# Designing a minibinder for a Streptomyces integrase domain

The target is an integrase core domain-containing protein from Streptomyces, possibly one domain of it.

Target sequence: MRERDITGVTRRKRRSLTRPAKKAVPAHDLIGRDFTAADPGLKLVGDITYIPTDKGWLYLATWLDLATREIVGYSMADHHRASLVVDALTMAAGRGRLQTGCIVHSDRGAEYTSDELRREISRLGLRQSMG

Starting binder sequence: MSEKELKKLVRKNVREYVRVMRKKGASEAEIKAAFKKKVRKAFAKYDNSEKAFEELMEELREALR

Predicted starting complex, target first:
């Protein structure tokens, strides 16, 4: 039953079925399973939520501080380009919510792997992390 | 972008949401309930999100005027 109805997908154990490295180089995971922080402004987690409309989706990006559990930055747009998450991060920075070296963690979504976000993270003296 | 500019962007997008929902025939109560539900869902996994939530709800109230 299994393995016969999956087109183009293999579960065969050749000992190494991993794909070659992707062309993009995402950030390393700096937090592992440690989703705690000793102080505000040391670790953030990013998230994007989708609200359907007849024109497509309304997107809400957030950055959560892992010490206070507060949303310290958010942005809303009718697109999911990198500026969505960058604008949310800029809000947190502009509100004085980030320490130098703050880890900003996300999944590997296209919004987070962008050069625009990487440059802003560098400009703000932060550290990017991806899971 | 400055926080003032970011708030203008959020306001623009919330107003667009209201405009689209009105075009679909949604009542003010339906528009508010749907927005609140989605934002609550997005923030529900975090304990201390009420300030950001209330900021977004204020933008919605302004857009409904």
């Amino acid at each position: 039953m299994r393995e016969r109805d999956i087109t183009g997908v293999t579960r065969r154990k050749r000992r190494s079925l991993t794909r070659p490295a992707k062309k993009a180089v995402p950030a390393h995971d700096l937090i592992g399973r440690d989703f705690t922080a000793a102080d505000p402004g040391l670790k953030l987690v990013g998230d994007i939520t989708y609200i359907p409309t007849d024109k497509g989706w309304l997107y809400l990006a957030t950055w959560l501080d892992l010490a206070t559990r507060e949303i310290v930055g958010y942005s809303m747009a009718d697109h999911h380009r990198a500026s969505l998450v960058v604008d949310a991060l800029t809000m947190a920075a502009g509100r004085g919510r980030l320490q130098t070296g703050c880890i900003v963690h996300s999944d590997r979504g296209a919004e987070y792997t962008s050069d625009e976000l990487r440059r802003e993270i560098s400009r703000l003296g932060l550290r990017q992390s991806m899971g | 972008m400055s926080e003032k500019e970011l708030k203008k962007l959020v306001r623009k997008n919330v107003r667009e949401y209201v405009r689209v929902m009105r075009k679909k025939g949604a009542s003010e109560a339906e528009i508010k309930a749907a927005f609140k539900k989605k934002v609550r869902k997005a923030f529900a996994k975090y304990d201390n999100s009420e300030k950001a939530f209330e900021e977004l709800m204020e933008e919605l109230r302004e857009a409904l005027r």

Every structure here, and every gain, loss or tie in binding, is computed rather than measured.

## The start of helix 1

The first design combines Leu6 to Val, Lys7 to Met, Lys38 to His and Lys51 to Glu, and is predicted to improve binding greatly. The starting binder has no reliable placement on the target. Now, in helix 1, Val6 rests against target Asp87, Thr90 and Met91, and Met7 also meets Met91. His38 in helix 2 lies against target Ile51 and Pro52, while Glu51 in helix 3 sits near the like-charged target Glu70. Replacing lysines beside nonpolar surfaces plausibly helps, though no single mutation can take the credit. This becomes the working design.

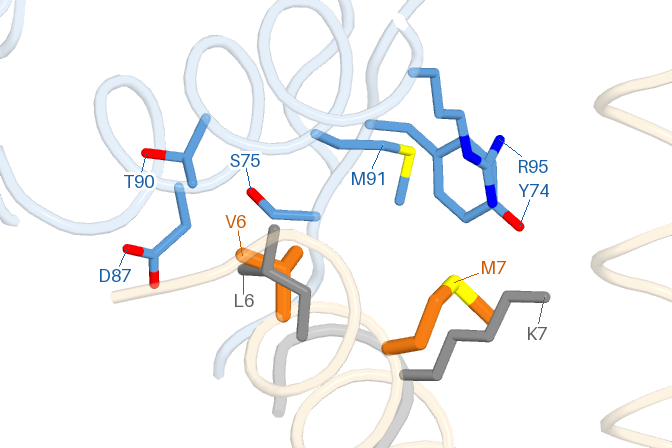
Leu6 to Val and Lys7 to Met near target Asp87, Thr90 and Met91, with old side chains gray, new ones orange and target residues blue. These views use one predicted model apiece and draw its polar contacts as dashes; the discussion ignores those that don't recur across predictions.

For Leu9 to Lys, the predicted change in binding is an increase. Leucine only grazes target Asp87, whereas lysine forms a salt bridge with it. A positive group likely suits this carboxylate better than a hydrocarbon does, and Lys9 joins the working design.

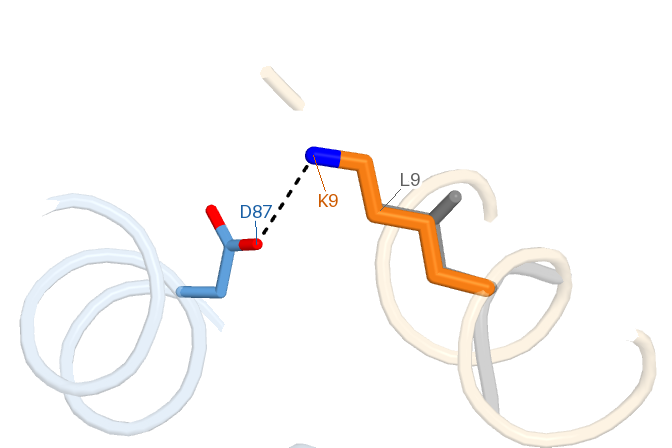
Leu9 to Lys beside target Asp87.

Following Glu3 to Arg and Lys9 to Arg, predicted binding is sharply reduced. Arg9 keeps the salt bridge to target Asp87, and Arg3 still lies against target Met91, Gly94 and Arg95. However, the salt bridge from Glu3 to Arg95 gives way to two neighboring positive charges. That repulsion is the likelier cause, and neither mutation is kept.

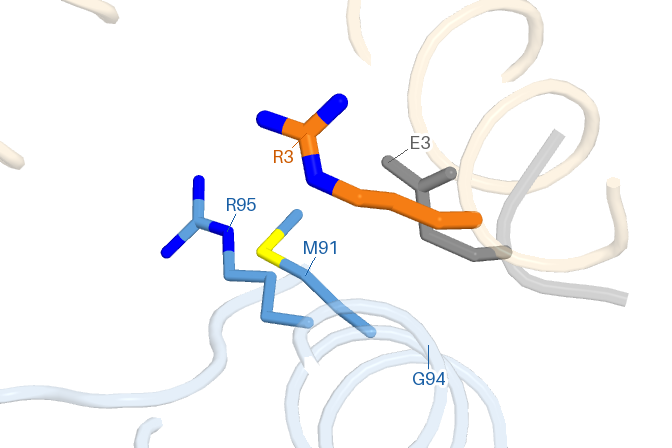
Glu3 to Arg beside target Met91, Gly94 and Arg95.

## The central face and its edges

Per the model, combining Val6 to Phe, Asn13 to Tyr, Glu16 to Asn and Lys24 to Arg probably impairs recognition severely. No dependable pose remains. In the working design, Asn13 touches target Leu58, Met76 and Ala77 and hydrogen-bonds to the Met76 backbone. Lys24 rests on target Asp54, and Glu16 has no consistent partner. Aromatic rings at 6 and 13 may crowd the interface, but the causes cannot be separated. The set is discarded.

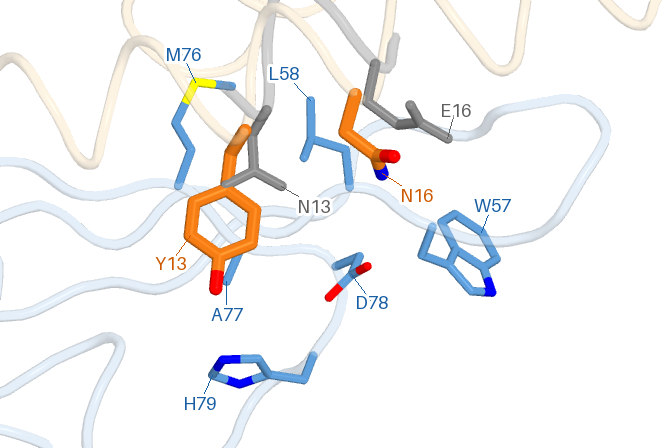
Asn13 to Tyr and Glu16 to Asn near target Leu58, Met76 and Ala77.

With Phe35 to Tyr and Ala52 to Pro, predicted binding is roughly preserved. Position 35 in helix 2 still meets target Met76, and position 52 in helix 3 still meets target Ile71 and Tyr74. Elsewhere, gains such as a hydrogen bond from binder Ser49 to the target Ile71 backbone may offset losses such as binder Phe43 leaving target Leu60. The working design stands.

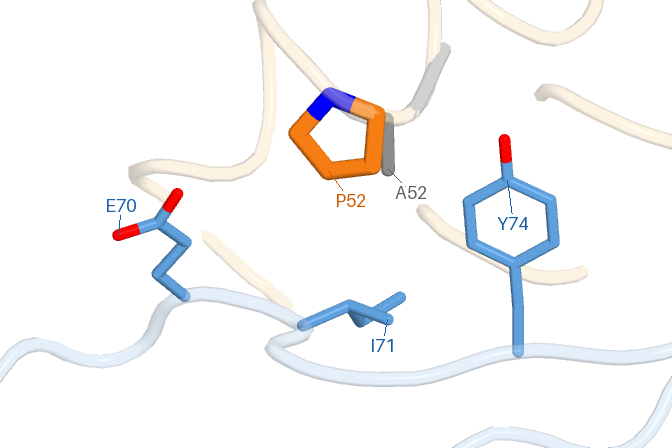
Ala52 to Pro beside target Glu70, Ile71 and Tyr74.

By the model's reckoning, the variant with Glu3 to Lys, Val10 to Leu, Asn13 to Ile and His38 to Val is a far weaker binder than the working design. It has no trustworthy pose and is dropped. Lys3 would bring a positive charge toward target Arg95, and Leu10 would add bulk where valine meets target Tyr74 and Ser75. The side chains of Asn13 and His38 are replaced too, so the blame stays unassigned.

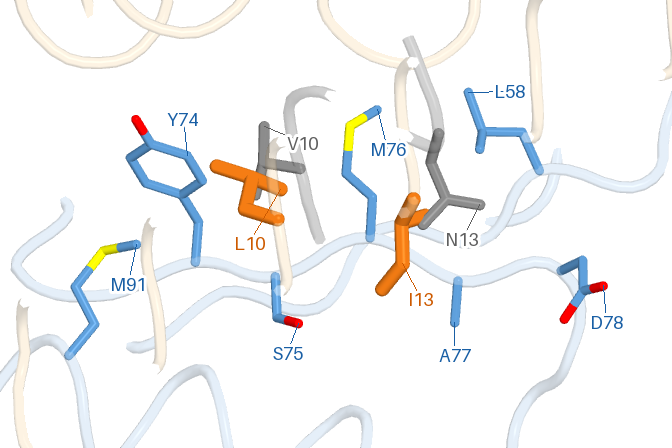
Asn13 to Ile and Val10 to Leu near target Tyr74, Ser75, Met76 and Ala77.

Lys24 to Glu together with Glu51 to Lys probably makes little difference to predicted binding. Glu24 still touches target Asp54 but now carries the same charge, while Lys51 removes the like-charge pairing with target Glu70 and hardly reaches it. The effects may cancel, or both sites may matter little. Neither is adopted.

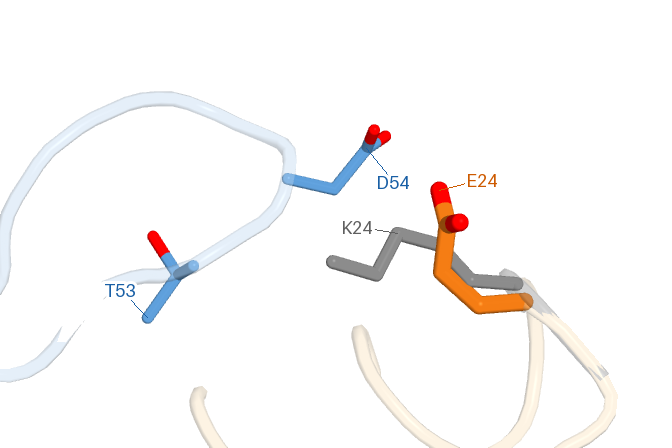
Lys24 to Glu beside target Thr53 and Asp54.

## Helix 3 and the surface around target Tyr74

For Val10 to Ala with Glu55 to Lys, the computed change in binding is a large decrease. The binder no longer docks convincingly, and both are rejected. In the working design, Glu55 packs against target Tyr74, hydrogen-bonds to it and forms a salt bridge with target Arg95. Lysine would reverse that charge, while Ala10 would offer less surface to target Tyr74 and Ser75.

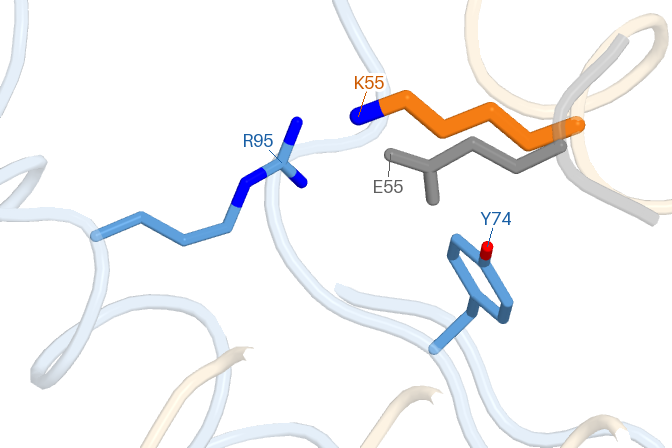
Glu55 to Lys beside target Tyr74 and Arg95.

Following Glu55 to Tyr, predicted binding falls steeply. This mutation alone leaves the pose uncertain, so it isolates the importance of position 55. Tyrosine can pack and hydrogen-bond, but it is bulkier and cannot form the salt bridge to target Arg95. The site appears to need glutamate's charge, its shape or both, and Glu55 stays.

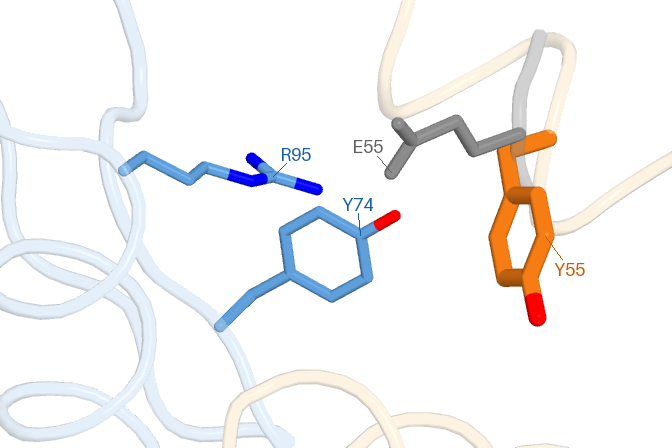
Glu55 to Tyr beside target Tyr74 and Arg95.

Per the model, Glu55 to Trp with Leu56 to Tyr probably does heavy damage to recognition. Again no reliable pose emerges, and the pair is discarded. Losing the glutamate could be explanation enough, so we learn little about tyrosine at 56, where leucine lies against target Tyr74 and Met76.

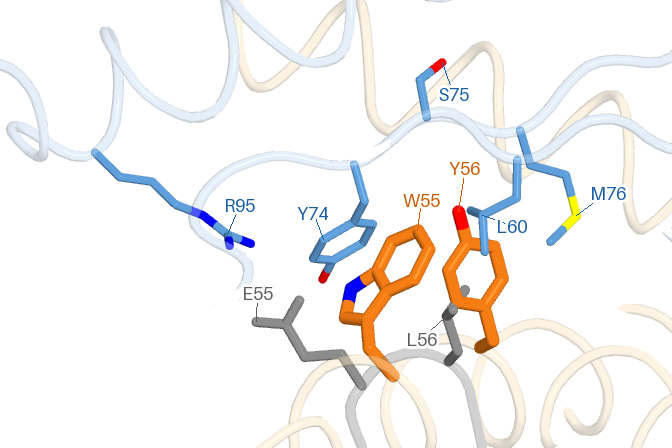
Leu56 to Tyr and Glu55 to Trp near target Tyr74, Met76 and Arg95.

With Glu3 to Arg and Leu56 to Asp, predicted binding is greatly diminished. The placement becomes unreliable, and neither is kept. Arg3 gives up the salt bridge to target Arg95, and Asp56 would put a charge against target Tyr74 and Met76, where shedding its water is probably costly.

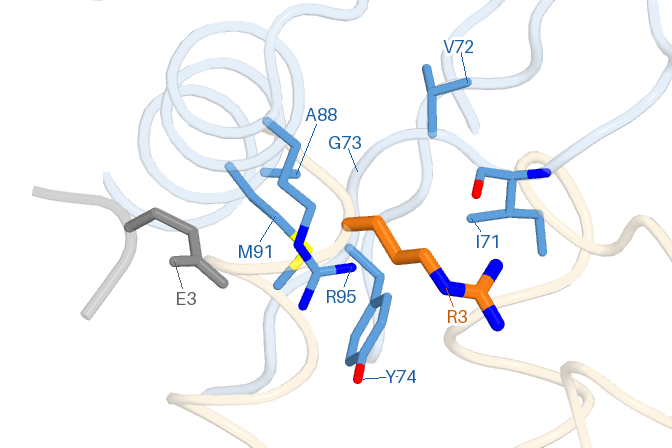
Glu3 to Arg, with the variant laid onto the earlier design's pose, near target Tyr74, Met91 and Arg95.

By the model's reckoning, the variant with Asn13 to Val and Leu56 to Ile is a far stronger binder than the working design. Val13 keeps contact with target Met76 and Ala77, though it loses Leu58 and the backbone hydrogen bond. Ile56 retains target Tyr74 and Met76. Elsewhere, binder Tyr17 and Val20 reach target Lys55 and binder Met7 reaches Tyr74, while binder Val10 leaves Tyr74 and Asn48 loses a hydrogen bond to the target Thr68 backbone. Compact, branched side chains may seat the helices better around Met76, although their separate contributions are unknown. Both enter the working design.

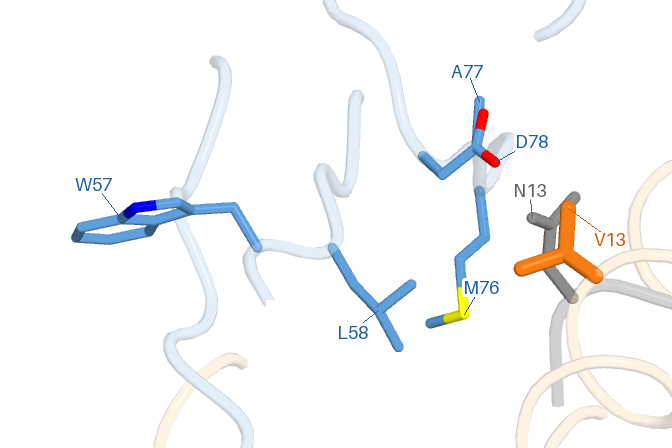
Asn13 to Val near target Leu58, Met76 and Ala77.

## Helix 2, the following loop and the flanking contacts

Val39 to Ile together with Asn48 to Lys is predicted to improve binding. In helix 2, isoleucine's extra carbon turns a glancing contact with target Met76 into real packing. In the loop, Asn48 rests only on target Glu70, whereas Lys48 also lies along target Arg69 and hydrogen-bonds to the Thr68 backbone. Binder Glu51 is also no longer close to Glu70. Either mutation could drive the gain, and both are carried forward.

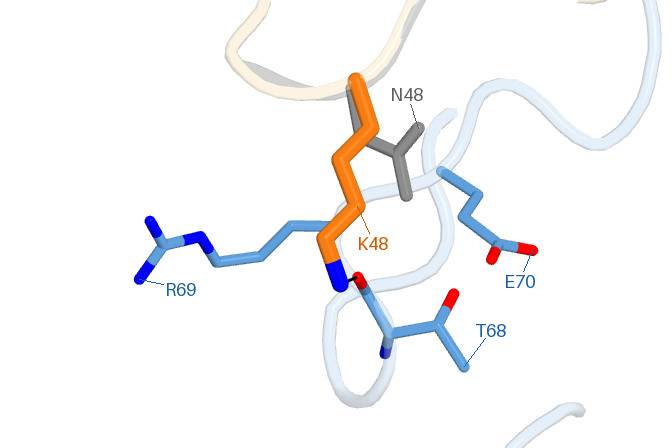
Asn48 to Lys beside target Thr68, Arg69 and Glu70.

For Met7 to Tyr with Lys9 to Arg, the predicted change in binding is a decrease. Tyr7 keeps target Met91 but loses Tyr74, while Arg9 retains the salt bridge to target Asp87. A new hydrogen bond from binder Tyr46 to target Asp47 does not compensate. Flexible methionine may fit better than a rigid ring, but both designs that carry Arg9 fare worse, so it cannot be cleared. Neither is kept.

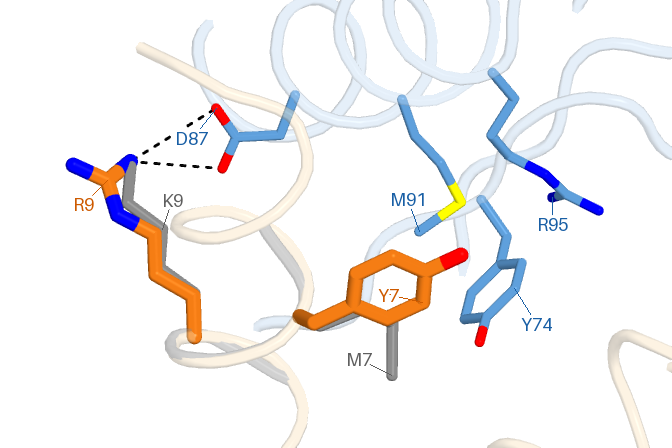
Met7 to Tyr and Lys9 to Arg near target Tyr74, Asp87 and Met91.

Following Lys48 to Leu, predicted binding is greatly reduced. Leucine cannot hydrogen-bond to the target Thr68 backbone, loses Glu70 and only brushes target Leu64 and Arg69. Distant contacts shift too, with binder Glu16 and Tyr17 leaving target Lys55 as Tyr17 picks up target Leu58. This polar target loop seems to want a hydrogen-bond donor with reach, so Lys48 stays.

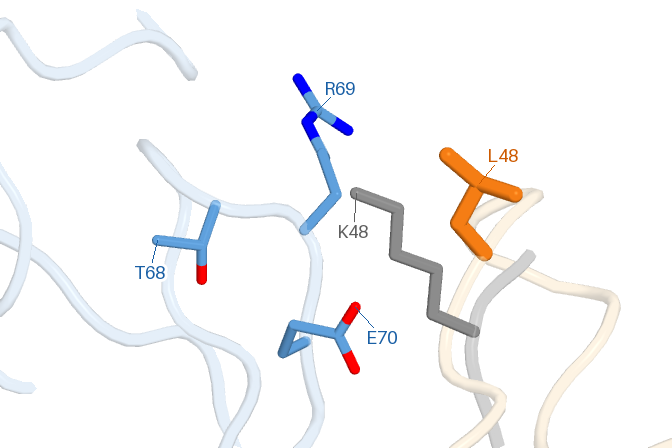
Lys48 to Leu beside target Thr68, Arg69 and Glu70.

Per the model, His38 to Tyr probably leaves recognition about as it is. Both rings lie against target Ile51 and Thr53. Histidine hydrogen-bonds to the target Pro52 backbone, whereas tyrosine bonds to the backbone and side chain of target Asp54. The exchange brings no evident advantage, and His38 remains.

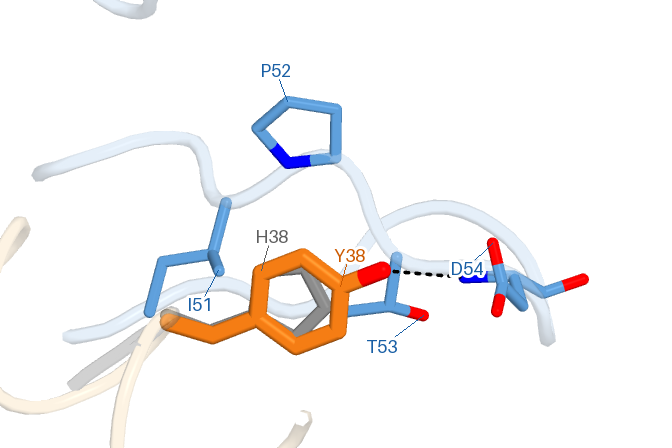
His38 to Tyr beside target Ile51, Pro52, Thr53 and Asp54.

## The interface as a whole

The best design overall is the one formed by adding Val39 to Ile and Asn48 to Lys. It also carries Val6, Met7, Lys9, Val13, His38, Glu51 and Ile56. Its interface is modelled with confidence, and it is predicted to bind far better than the starting binder.

Final binder sequence: MSEKEVMKKVRKVVREYVRVMRKKGASEAEIKAAFKKHIRKAFAKYDKSEEAFEEIMEELREALR

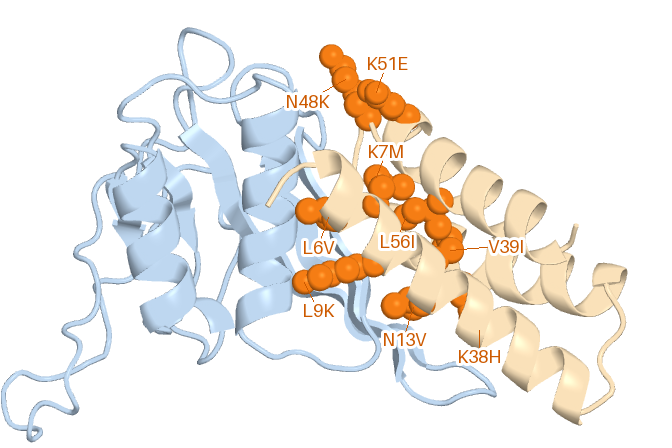
The whole final complex, with the target pale blue, the binder pale orange and side chains that differ from the start as orange spheres.

The predictions favor a nonpolar center. Binder Val13, Phe35, Ile39 and Ile56 surround target Met76, Val6 and Met7 cover target Met91, and Phe43 meets target Leu60 and Ile71. Position 38 accepts a hydrogen-bonding ring, either histidine or tyrosine.

Around that center, they favor matched polar groups: Glu55 for target Tyr74 and Arg95, Lys9 for target Asp87, and Lys48 for the target loop from Thr68 to Glu70. Single mutations support each of these, while the case for Glu3 facing Arg95 rests on combined changes.

The predictions argue most directly against tyrosine at 55 and leucine at 48. With less certainty, they also disfavor positive charge facing target Arg95, an acid at 56, and aromatic rings at 6, 7 and 13.